# Mutations in a minibinder modelled against a MarR-type domain protein

The target was an HTH marR-type domain-containing protein from Sphingomonadales.

Target sequence: MQSKKKTDALFKSVGELANLSAFLLYLAEAGNDRLTINQAAFFLIAAAADARGVPLTMGEIMERGEGVLTQSLKTTYKVLLEPKKGSPSAVNWLTREPDPDDERRKYLKLTPQGRKVASAALLAAGRA

Starting binder sequence: MSEEEESEESDLARLERQLLRLLRRAQEKGIELSGQNSRTAVRALAEVYIEEIEEEIEEEEEQ

Backbone model:
């Protein structure tokens, strides 16, 4: 009886871990070899917010990850944006869009490529 | 909103909570992951998560 309860709890926990691992590994495969776990977390926060219809600014994403996202991410998150001359390896998963009521506020929203990547990562997670 | 869109929204929110919780737990244990490659970090997070579950089970059995 106790062995079965422990086995059931571990089985459920392994399933949840497999889902998260498959999601993160898919992002690494779709992105580039240098994608850090903080950059992946940034993307996930931004994607979840955009899916809710309430996208967040860079500062709001950093606040949501307070304690675990490092301040260097305020610069390195740019790997998630459109490629430029200075950052040709950027993956174009997010774009910065101004708030119509305050153009100084820029929201992080999924690009069409970012939406495809997030959906495919969820499918990969479901198969795990 | 379709049922599929609600499912993806819910899954993303769940994964976000799980990841942030595990990163916070790793930091509490002194495991530095913030600059780690995602593939390497996945393995470390798996170990943190399994240890946490085993500790919770042991604590419940002792009570």
């Amino acid at each position: 009886m106790q062995s079965k309860k422990k086995t059931d709890a571990l089985f459920k926990s392994v399933g949840e871990l497999a889902n998260l691992s498959a999601f993160l590994l898919y992002l690494a495969e779709a992105g580039n070899d240098r994608l850090t776990i903080n950059q992946a977390a940034f993307f996930l926060i931004a994607a979840a917010a955009d899916a809710r219809g309430v996208p967040l600014t860079m500062g709001e994403i950093m606040e949501r990850g307070e304690g675990v996202l490092t301040q260097s991410l305020k610069t390195t998150y740019k790997v998630l944006l459109e490629p430029k001359k200075g950052s040709p390896s950027a993956v174009n998963w997010l774009t910065r869009e101004p708030d119509p009521d305050d153009e100084r506020r820029k929201y992080l929203k999924l690009t069409p490529q970012g939406r495809k990547v997030a959906s495919a990562a969820l499918l990969a997670a479901g198969r795990a | 909103m379709s049922e599929e869109e609600e499912s993806e929204e819910s899954d993303l929110a769940r994964l976000e909570r799980q990841l942030l919780r595990l990163l916070r737990r790793a930091q509490e244990k002194g495991i530095e992951l913030s600059g780690q490659n995602s593939r390497t970090a996945v393995r470390a997070l798996a170990e943190v998560y399994i240890e946490e579950i085993e500790e919770e089970i042991e604590e419940e059995e002792e009570q």

All structures and binding outcomes here are predictions from computation, and none was measured.

1. The first candidate combined L15K and I57W. In the binder's first helix, L15 lay against target L20, F23 and L44; in the second, I57 met target K6 and A9. The pair was predicted to be harmless, and the starting design remained the incumbent. K15 kept all three hydrophobic partners, probably through its long carbon stem, and hydrogen-bonded to target N19. W57 rested on target L10.

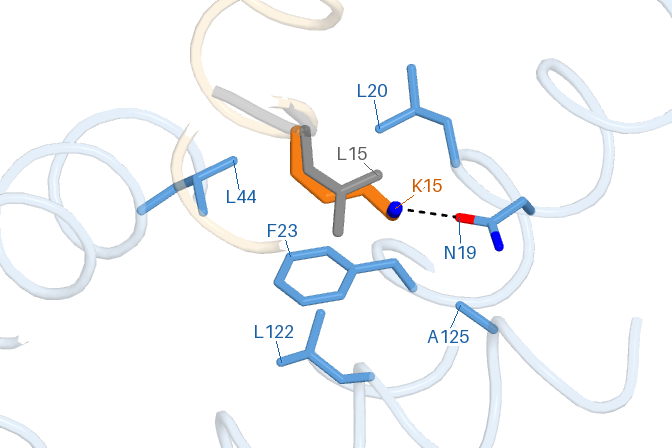
L15K beside target N19, L20, F23 and L44, with the old side chain in gray, the new one in orange and target residues in blue. Dashes in these pictures mark polar contacts in a single prediction; the description keeps to bonds found in a majority of the models.

2. E3F changed a residue in the binder's N-terminal tail that had no lasting contact with the target. Predicted binding was essentially unchanged, so the mutation was not kept. F3 found no steady partner either, leaving its ring with no evident part in the interface.

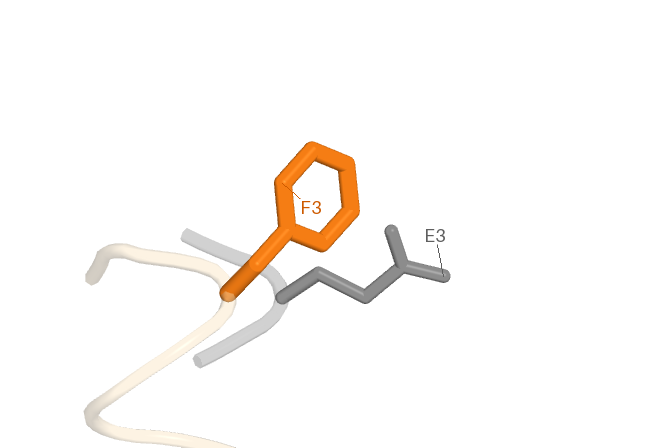
E3F, with no target residue near enough to be drawn.

3. Y49L replaced a tyrosine in the second helix that touched target S13 and L17 and hydrogen-bonded to target E16. The model registered neither gain nor loss, and the incumbent stood. L49 gave up the hydrogen bond but kept both other partners, suggesting that a nonpolar side chain was sufficient in this pose.

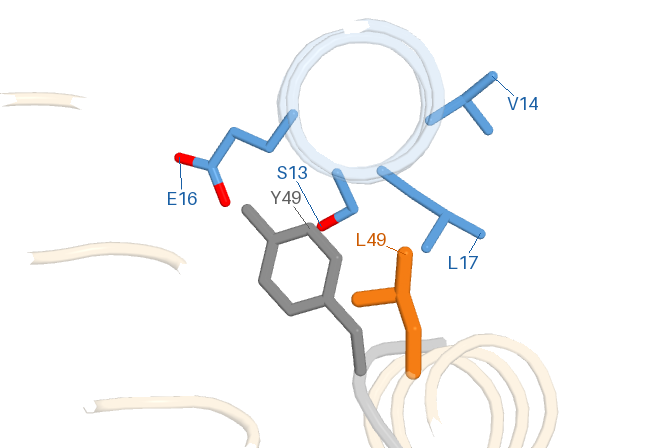
Y49L with target S13, V14, E16 and L17.

4. L19V was paired with S38R. Binder L19, in the first helix, contacted target L20, L24, A41 and L44, while S38, at the start of the second, shared a backbone hydrogen bond with target L35. This candidate was predicted to bind worse and was dropped. The shorter V19 no longer reached target L24. R38 met target A28, D33 and L35, but the backbone bond to L35 vanished, as did the hydrogen bonds from binder Q36 and N37. Thinner hydrophobic packing or a disturbed loop could each explain the loss.

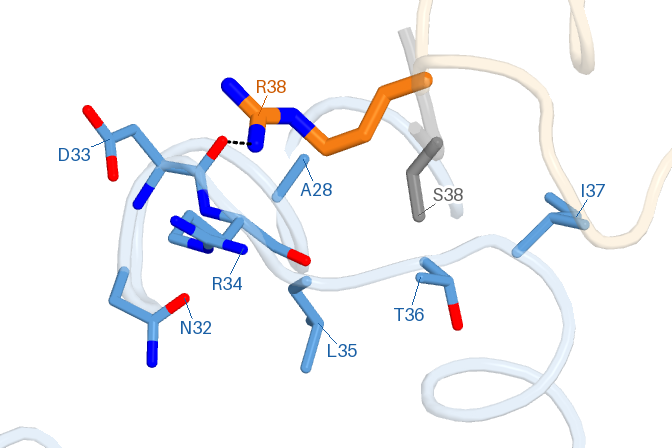
S38R with target A28 and the stretch from N32 to I37.

5. The next mutations were Q18H and E61D. Q18, in the first helix, only grazed target E16 and L20, and E61, near the binder's C-terminus, had no stable partner. Together they were predicted to be harmless, and neither was retained. H18 sat more firmly against the same two residues, and D61 formed a salt bridge with target K6. These peripheral additions apparently counted for little.

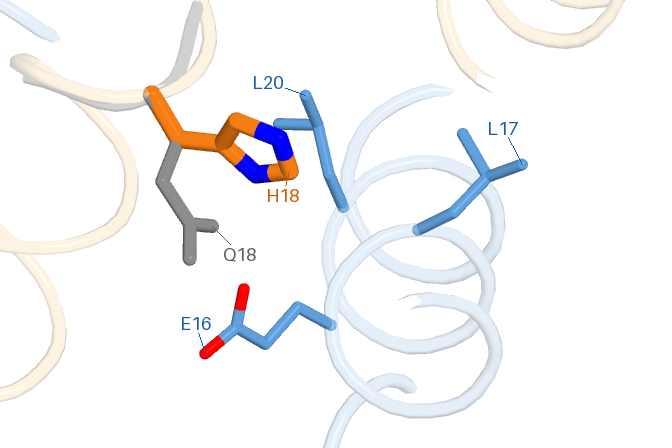
Q18H with target E16, L17 and L20.

6. R21F altered an arginine in the first helix that made no persistent target contact. The result was a predicted gain, and the candidate became the incumbent. F21 lay against target L10, and nearby binder Q18 now touched target F11 and hydrogen-bonded to the backbone of target L10. Binder Y49 lost its contacts with target S13 and E16. The ring probably gave the target's N-terminal segment a hydrophobic surface to settle on, which the charged arginine had not offered.

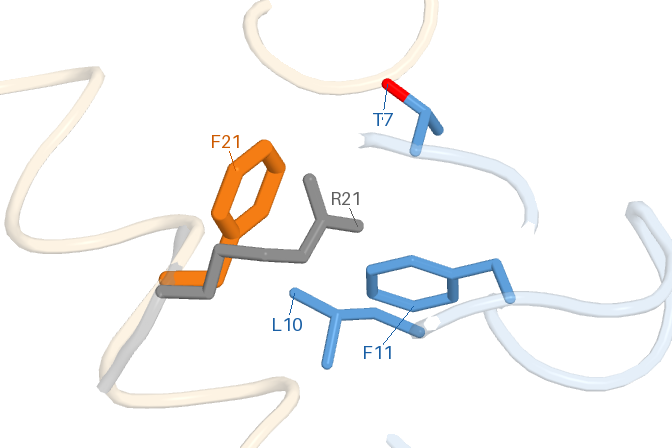
R21F with target T7, L10 and F11.

7. R14F and R39L were introduced together. Binder R14, in the first helix, brushed target E16; R39, in the second, lay along target L25 and A28 and formed a salt bridge with E29. By the model, this candidate was less likely to bind, and it was discarded. F14 contacted target E16, while L39 kept only L25. Binder Q18 and L22 also parted from target F11. Removing positive charge beside two target glutamates may have been costly, although neither mutation was tested alone.

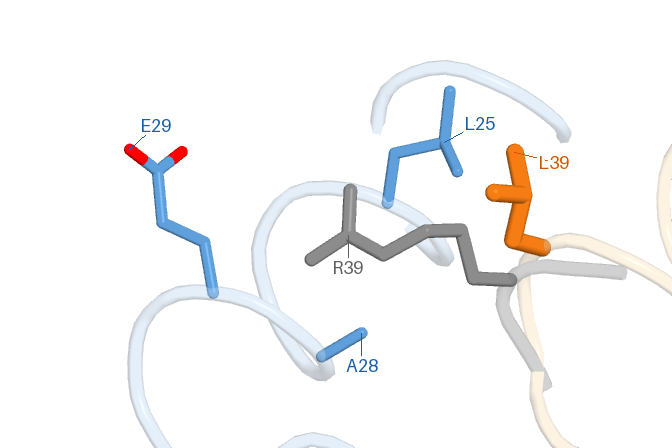
R39L with target L25, A28 and E29.

8. Another candidate carried D11Q and S38A. D11, in the first helix, made slight contact with target L122, and S38 touched target I37 besides its backbone bond to L35. The combination was predicted to bind better, and both mutations joined R21F in the incumbent. Q11 made fuller contact with target L122, while A38 preserved both interactions of the serine. A longer, uncharged side chain plausibly suited the leucine, and alanine may have favored the helix start, but their contributions could not be separated.

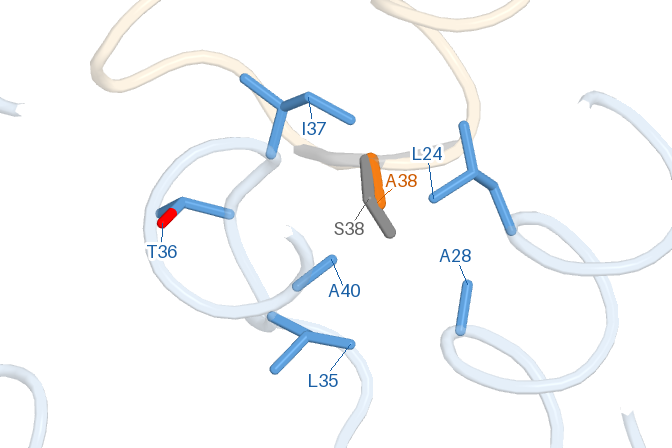
S38A with target L24, A28, L35 and I37.

9. I57R changed a position in the second helix that by now had no steady target contact. It made no appreciable predicted difference and was not adopted. R57 also stayed clear of the target, which probably explains the tolerance for a charge there.

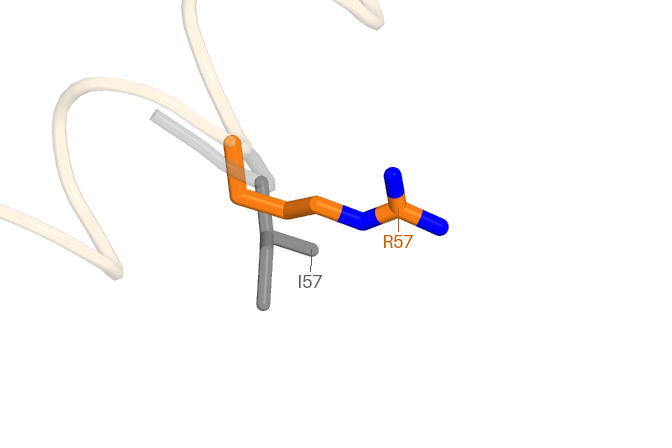
I57R, with no target residue within drawing range.

10. Q27R lengthened a side chain late in the first helix that only skimmed target G67. Predicted binding stayed level, leaving the incumbent in place. R27 lightly touched target G67 and V68 and formed no salt bridge, so its charge seemed to have little to act on.

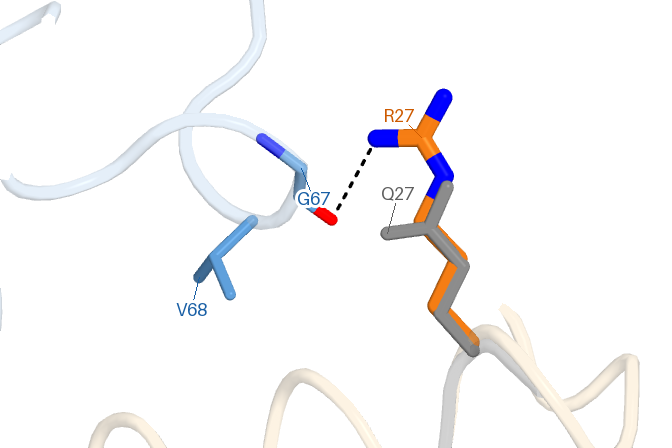
Q27R with target G67 and V68.

11. V42I added one carbon to a residue in the second helix that sat against target S21, L24 and L25. The mutation was predicted to be harmless and was not carried forward. I42 had the same three partners; the site apparently accepted either branched hydrophobic side chain.

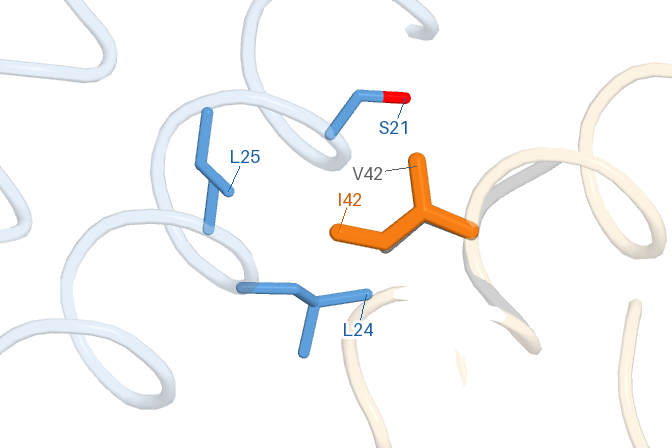
V42I with target S21, L24 and L25.

12. E3F was next combined with E8P. Binder E3 had no steady partner, whereas E8, early in the first helix, hydrogen-bonded to target S119 and touched L122. The prediction hardly moved, and the incumbent was retained. F3 now reached target N19, A125 and G126, while P8 lost the hydrogen bond and only grazed L122. The effects may have cancelled, or both may have been minor at this end of the binder.

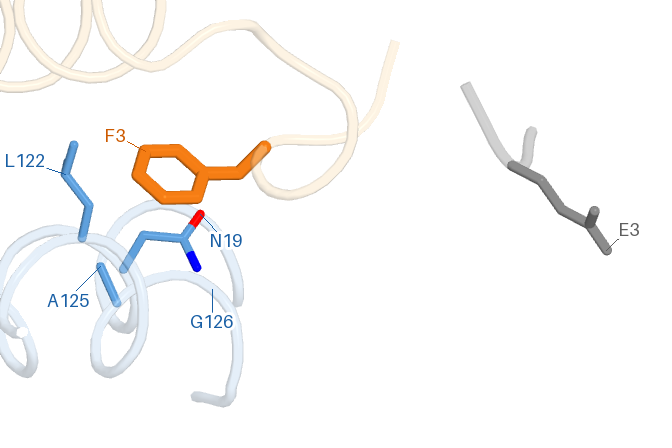
E3F with target N19, L122, A125 and G126, with the old binder laid onto the new pose.

13. Q36W lay in the loop between the binder's helices, where Q36 shared a backbone hydrogen bond with target I37. It was predicted to be neutral and was set aside. W36 kept that bond and added no contact through its ring, consistent with a position that engaged the target through its main chain.

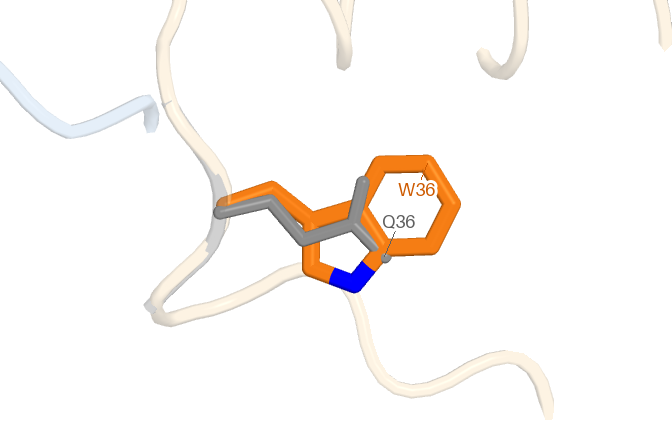
Q36W, with no target residue close enough to show.

14. E9R was tested with A38N. E9, in the first helix, contacted target A51 and R52, and A38 touched target I37 and was backbone-bonded to L35. A predicted loss followed, and the candidate was rejected. R9 kept both partners but put a positive charge beside target R52. N38 added hydrogen bonds to the backbone of target L24 and I37, while binder N37 lost its bond to target D33. Charge repulsion or crowding at position 38 may have been responsible.

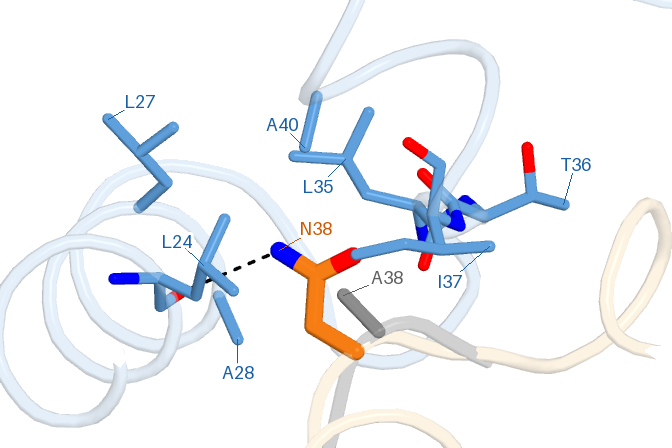
A38N with target L24, A28, L35 and I37.

15. E3F and V42I were then combined, replacing the uncontacted tail glutamate and the valine facing target S21, L24 and L25. As with each mutation alone, the model indicated no real change, and the incumbent stayed. I42 kept its partners, and F3 met target N19, A125 and G126. Binder Q18 lost its contacts with target L10 and F11, which may have offset any benefit from the tail.

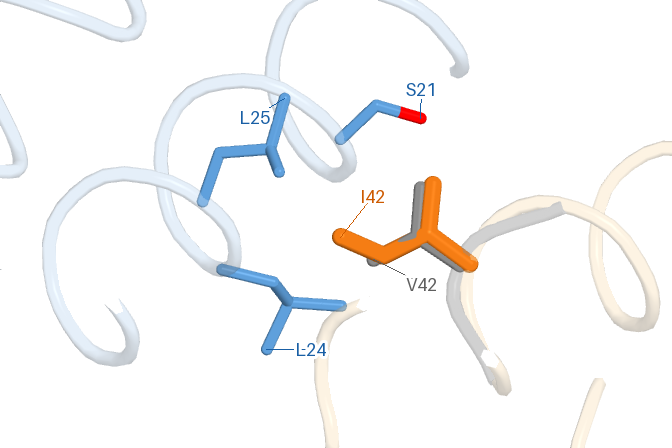
V42I, from the paired mutations, with target S21, L24 and L25.

16. L22F was accompanied by E56M. L22, in the first helix, touched target F11. E56, in the second, contacted target K4 and K5 and hydrogen-bonded to T7, though it sat near the like-charged D8. The pair was predicted to be harmful and was not kept. F22 contacted target L20 instead of F11, M56 merely brushed target K6, and binder Q18 lost its hydrogen bonds. The target's lysine-rich N-terminal segment appeared to shift, possibly because of the bulkier ring or the missing negative charge.

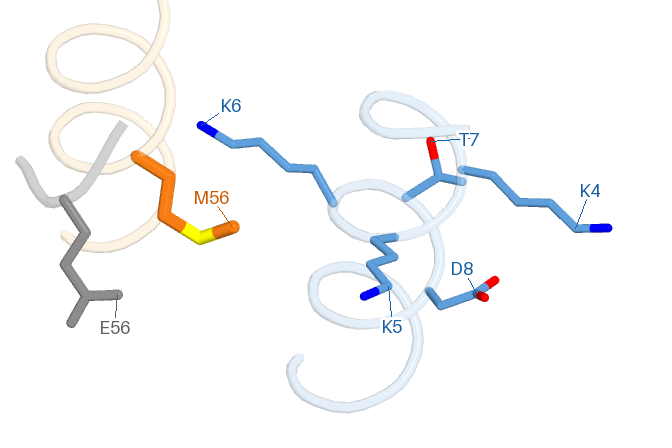
E56M with target K4, K5, K6, T7 and D8.

17. R39M and L45Q both fell in the second helix. R39 contacted target L25 and A28, hydrogen-bonded to the A28 backbone and paired with E29; L45 only grazed target L24 and I37. This candidate was predicted to bind far worse, and the incumbent was unchanged. M39 retained only target A28, and Q45 had no steady contact. Besides the lost salt bridge, a polar residue at position 45 may have weakened the hydrophobic core between the binder's helices, which target contacts alone would not reveal.

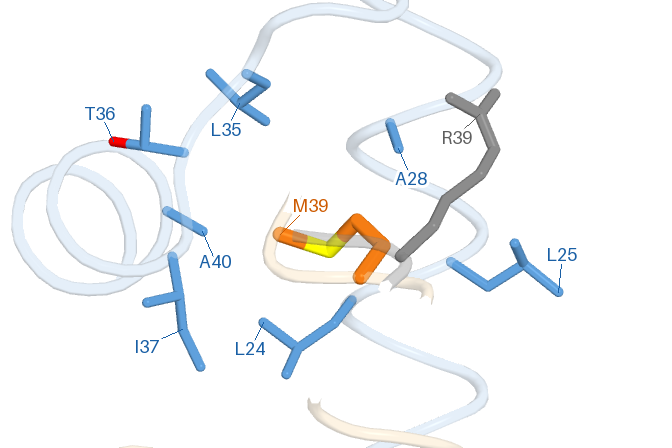
R39M with target L24, L25, A28, L35 and I37.

18. S34P was joined with Y49L. S34, in the binder's connecting loop, lightly touched target T36, I37, N38, V68 and T70, and Y49 now lay against target T7, F11, V14 and L17. The model rated the candidate less likely to bind, so it was dropped. P34 contacted target N38 and T70 and shared a backbone hydrogen bond with N38. L49 reached only target S13 and L17. Y49L had been harmless in the starting design, so either the tyrosine mattered more once it met F11, or proline strained the loop.

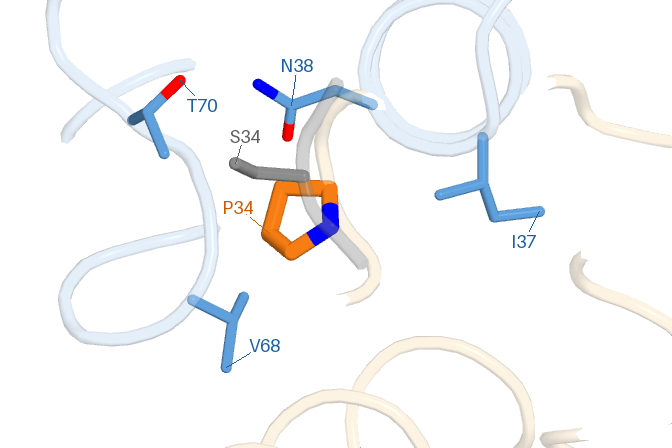
S34P with target I37, N38, V68 and T70.

19. R39H and L45E replaced the arginine that engaged target L25, A28 and E29 and the leucine that skimmed target L24 and I37. The predicted loss was large, and neither mutation was kept. H39 touched only target L25. E45 sat loosely against target L17, L20, S21, L24 and I37, a mostly hydrophobic setting ill suited to a charge. Replacing R39 had given a smaller loss in candidate 7, where L45 was intact, which suggested, without proving, that a polar residue at position 45 added to the damage.

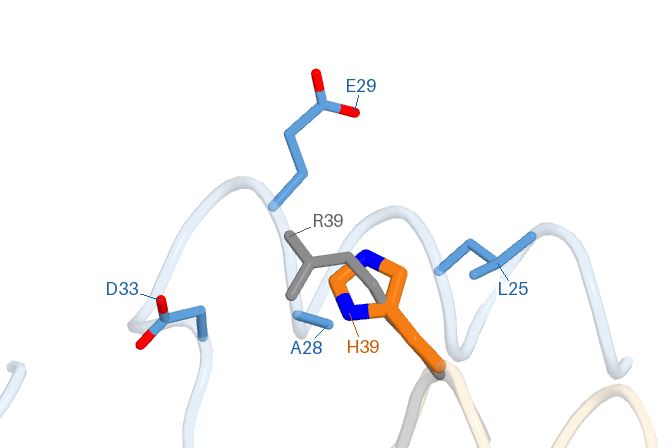
R39H with target L25, A28, E29 and D33.

The best design overall was candidate 8, carrying D11Q, R21F and S38A. It was predicted to bind better than the starting design, and its interface was modelled with confidence.

Final binder sequence: MSEEEESEESQLARLERQLLFLLRRAQEKGIELSGQNARTAVRALAEVYIEEIEEEIEEEEEQ

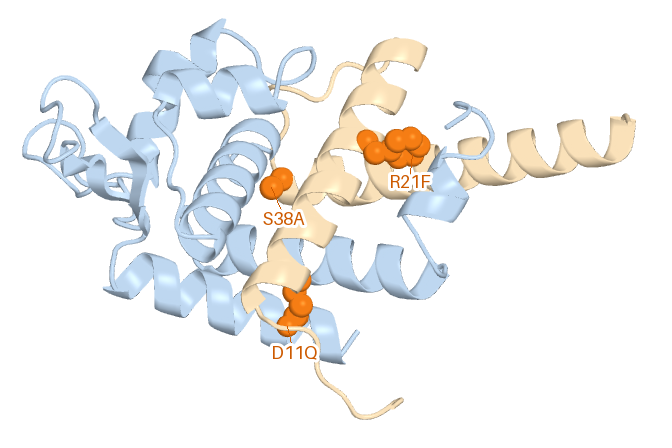
The final complex, with the target in pale blue, the binder in pale orange and the side chains that differ from the start as orange spheres.

Taken together, the predictions favored a hydrophobic center, with binder L12, L15, L19 and V42 covering target L20, F23, L24, L25 and L44. Lysine was tolerated at position 15 and isoleucine at 42. The one single mutation predicted to help placed phenylalanine at position 21, against target L10; in the final model, binder Q18, L22 and Y49 met the adjacent F11. Uncharged Q11 beside target L122 and a small residue at position 38 were favored as a pair, with binder residues 36 to 38 hydrogen-bonding to the target backbone at I37, D33 and L35.

Complementary charges bordered this center: binder R39 paired with target E29, binder E16 with target R52 and R64, and binder E55 and E59 with target K4. The predictions argued against replacing R39, making L45 polar, enlarging residue 38, shortening L19, placing a positive charge near target R52, or altering L22 and E56, although each warning came from paired mutations. Large side chains at binder positions 3, 27, 36 and 57 brought no predicted benefit.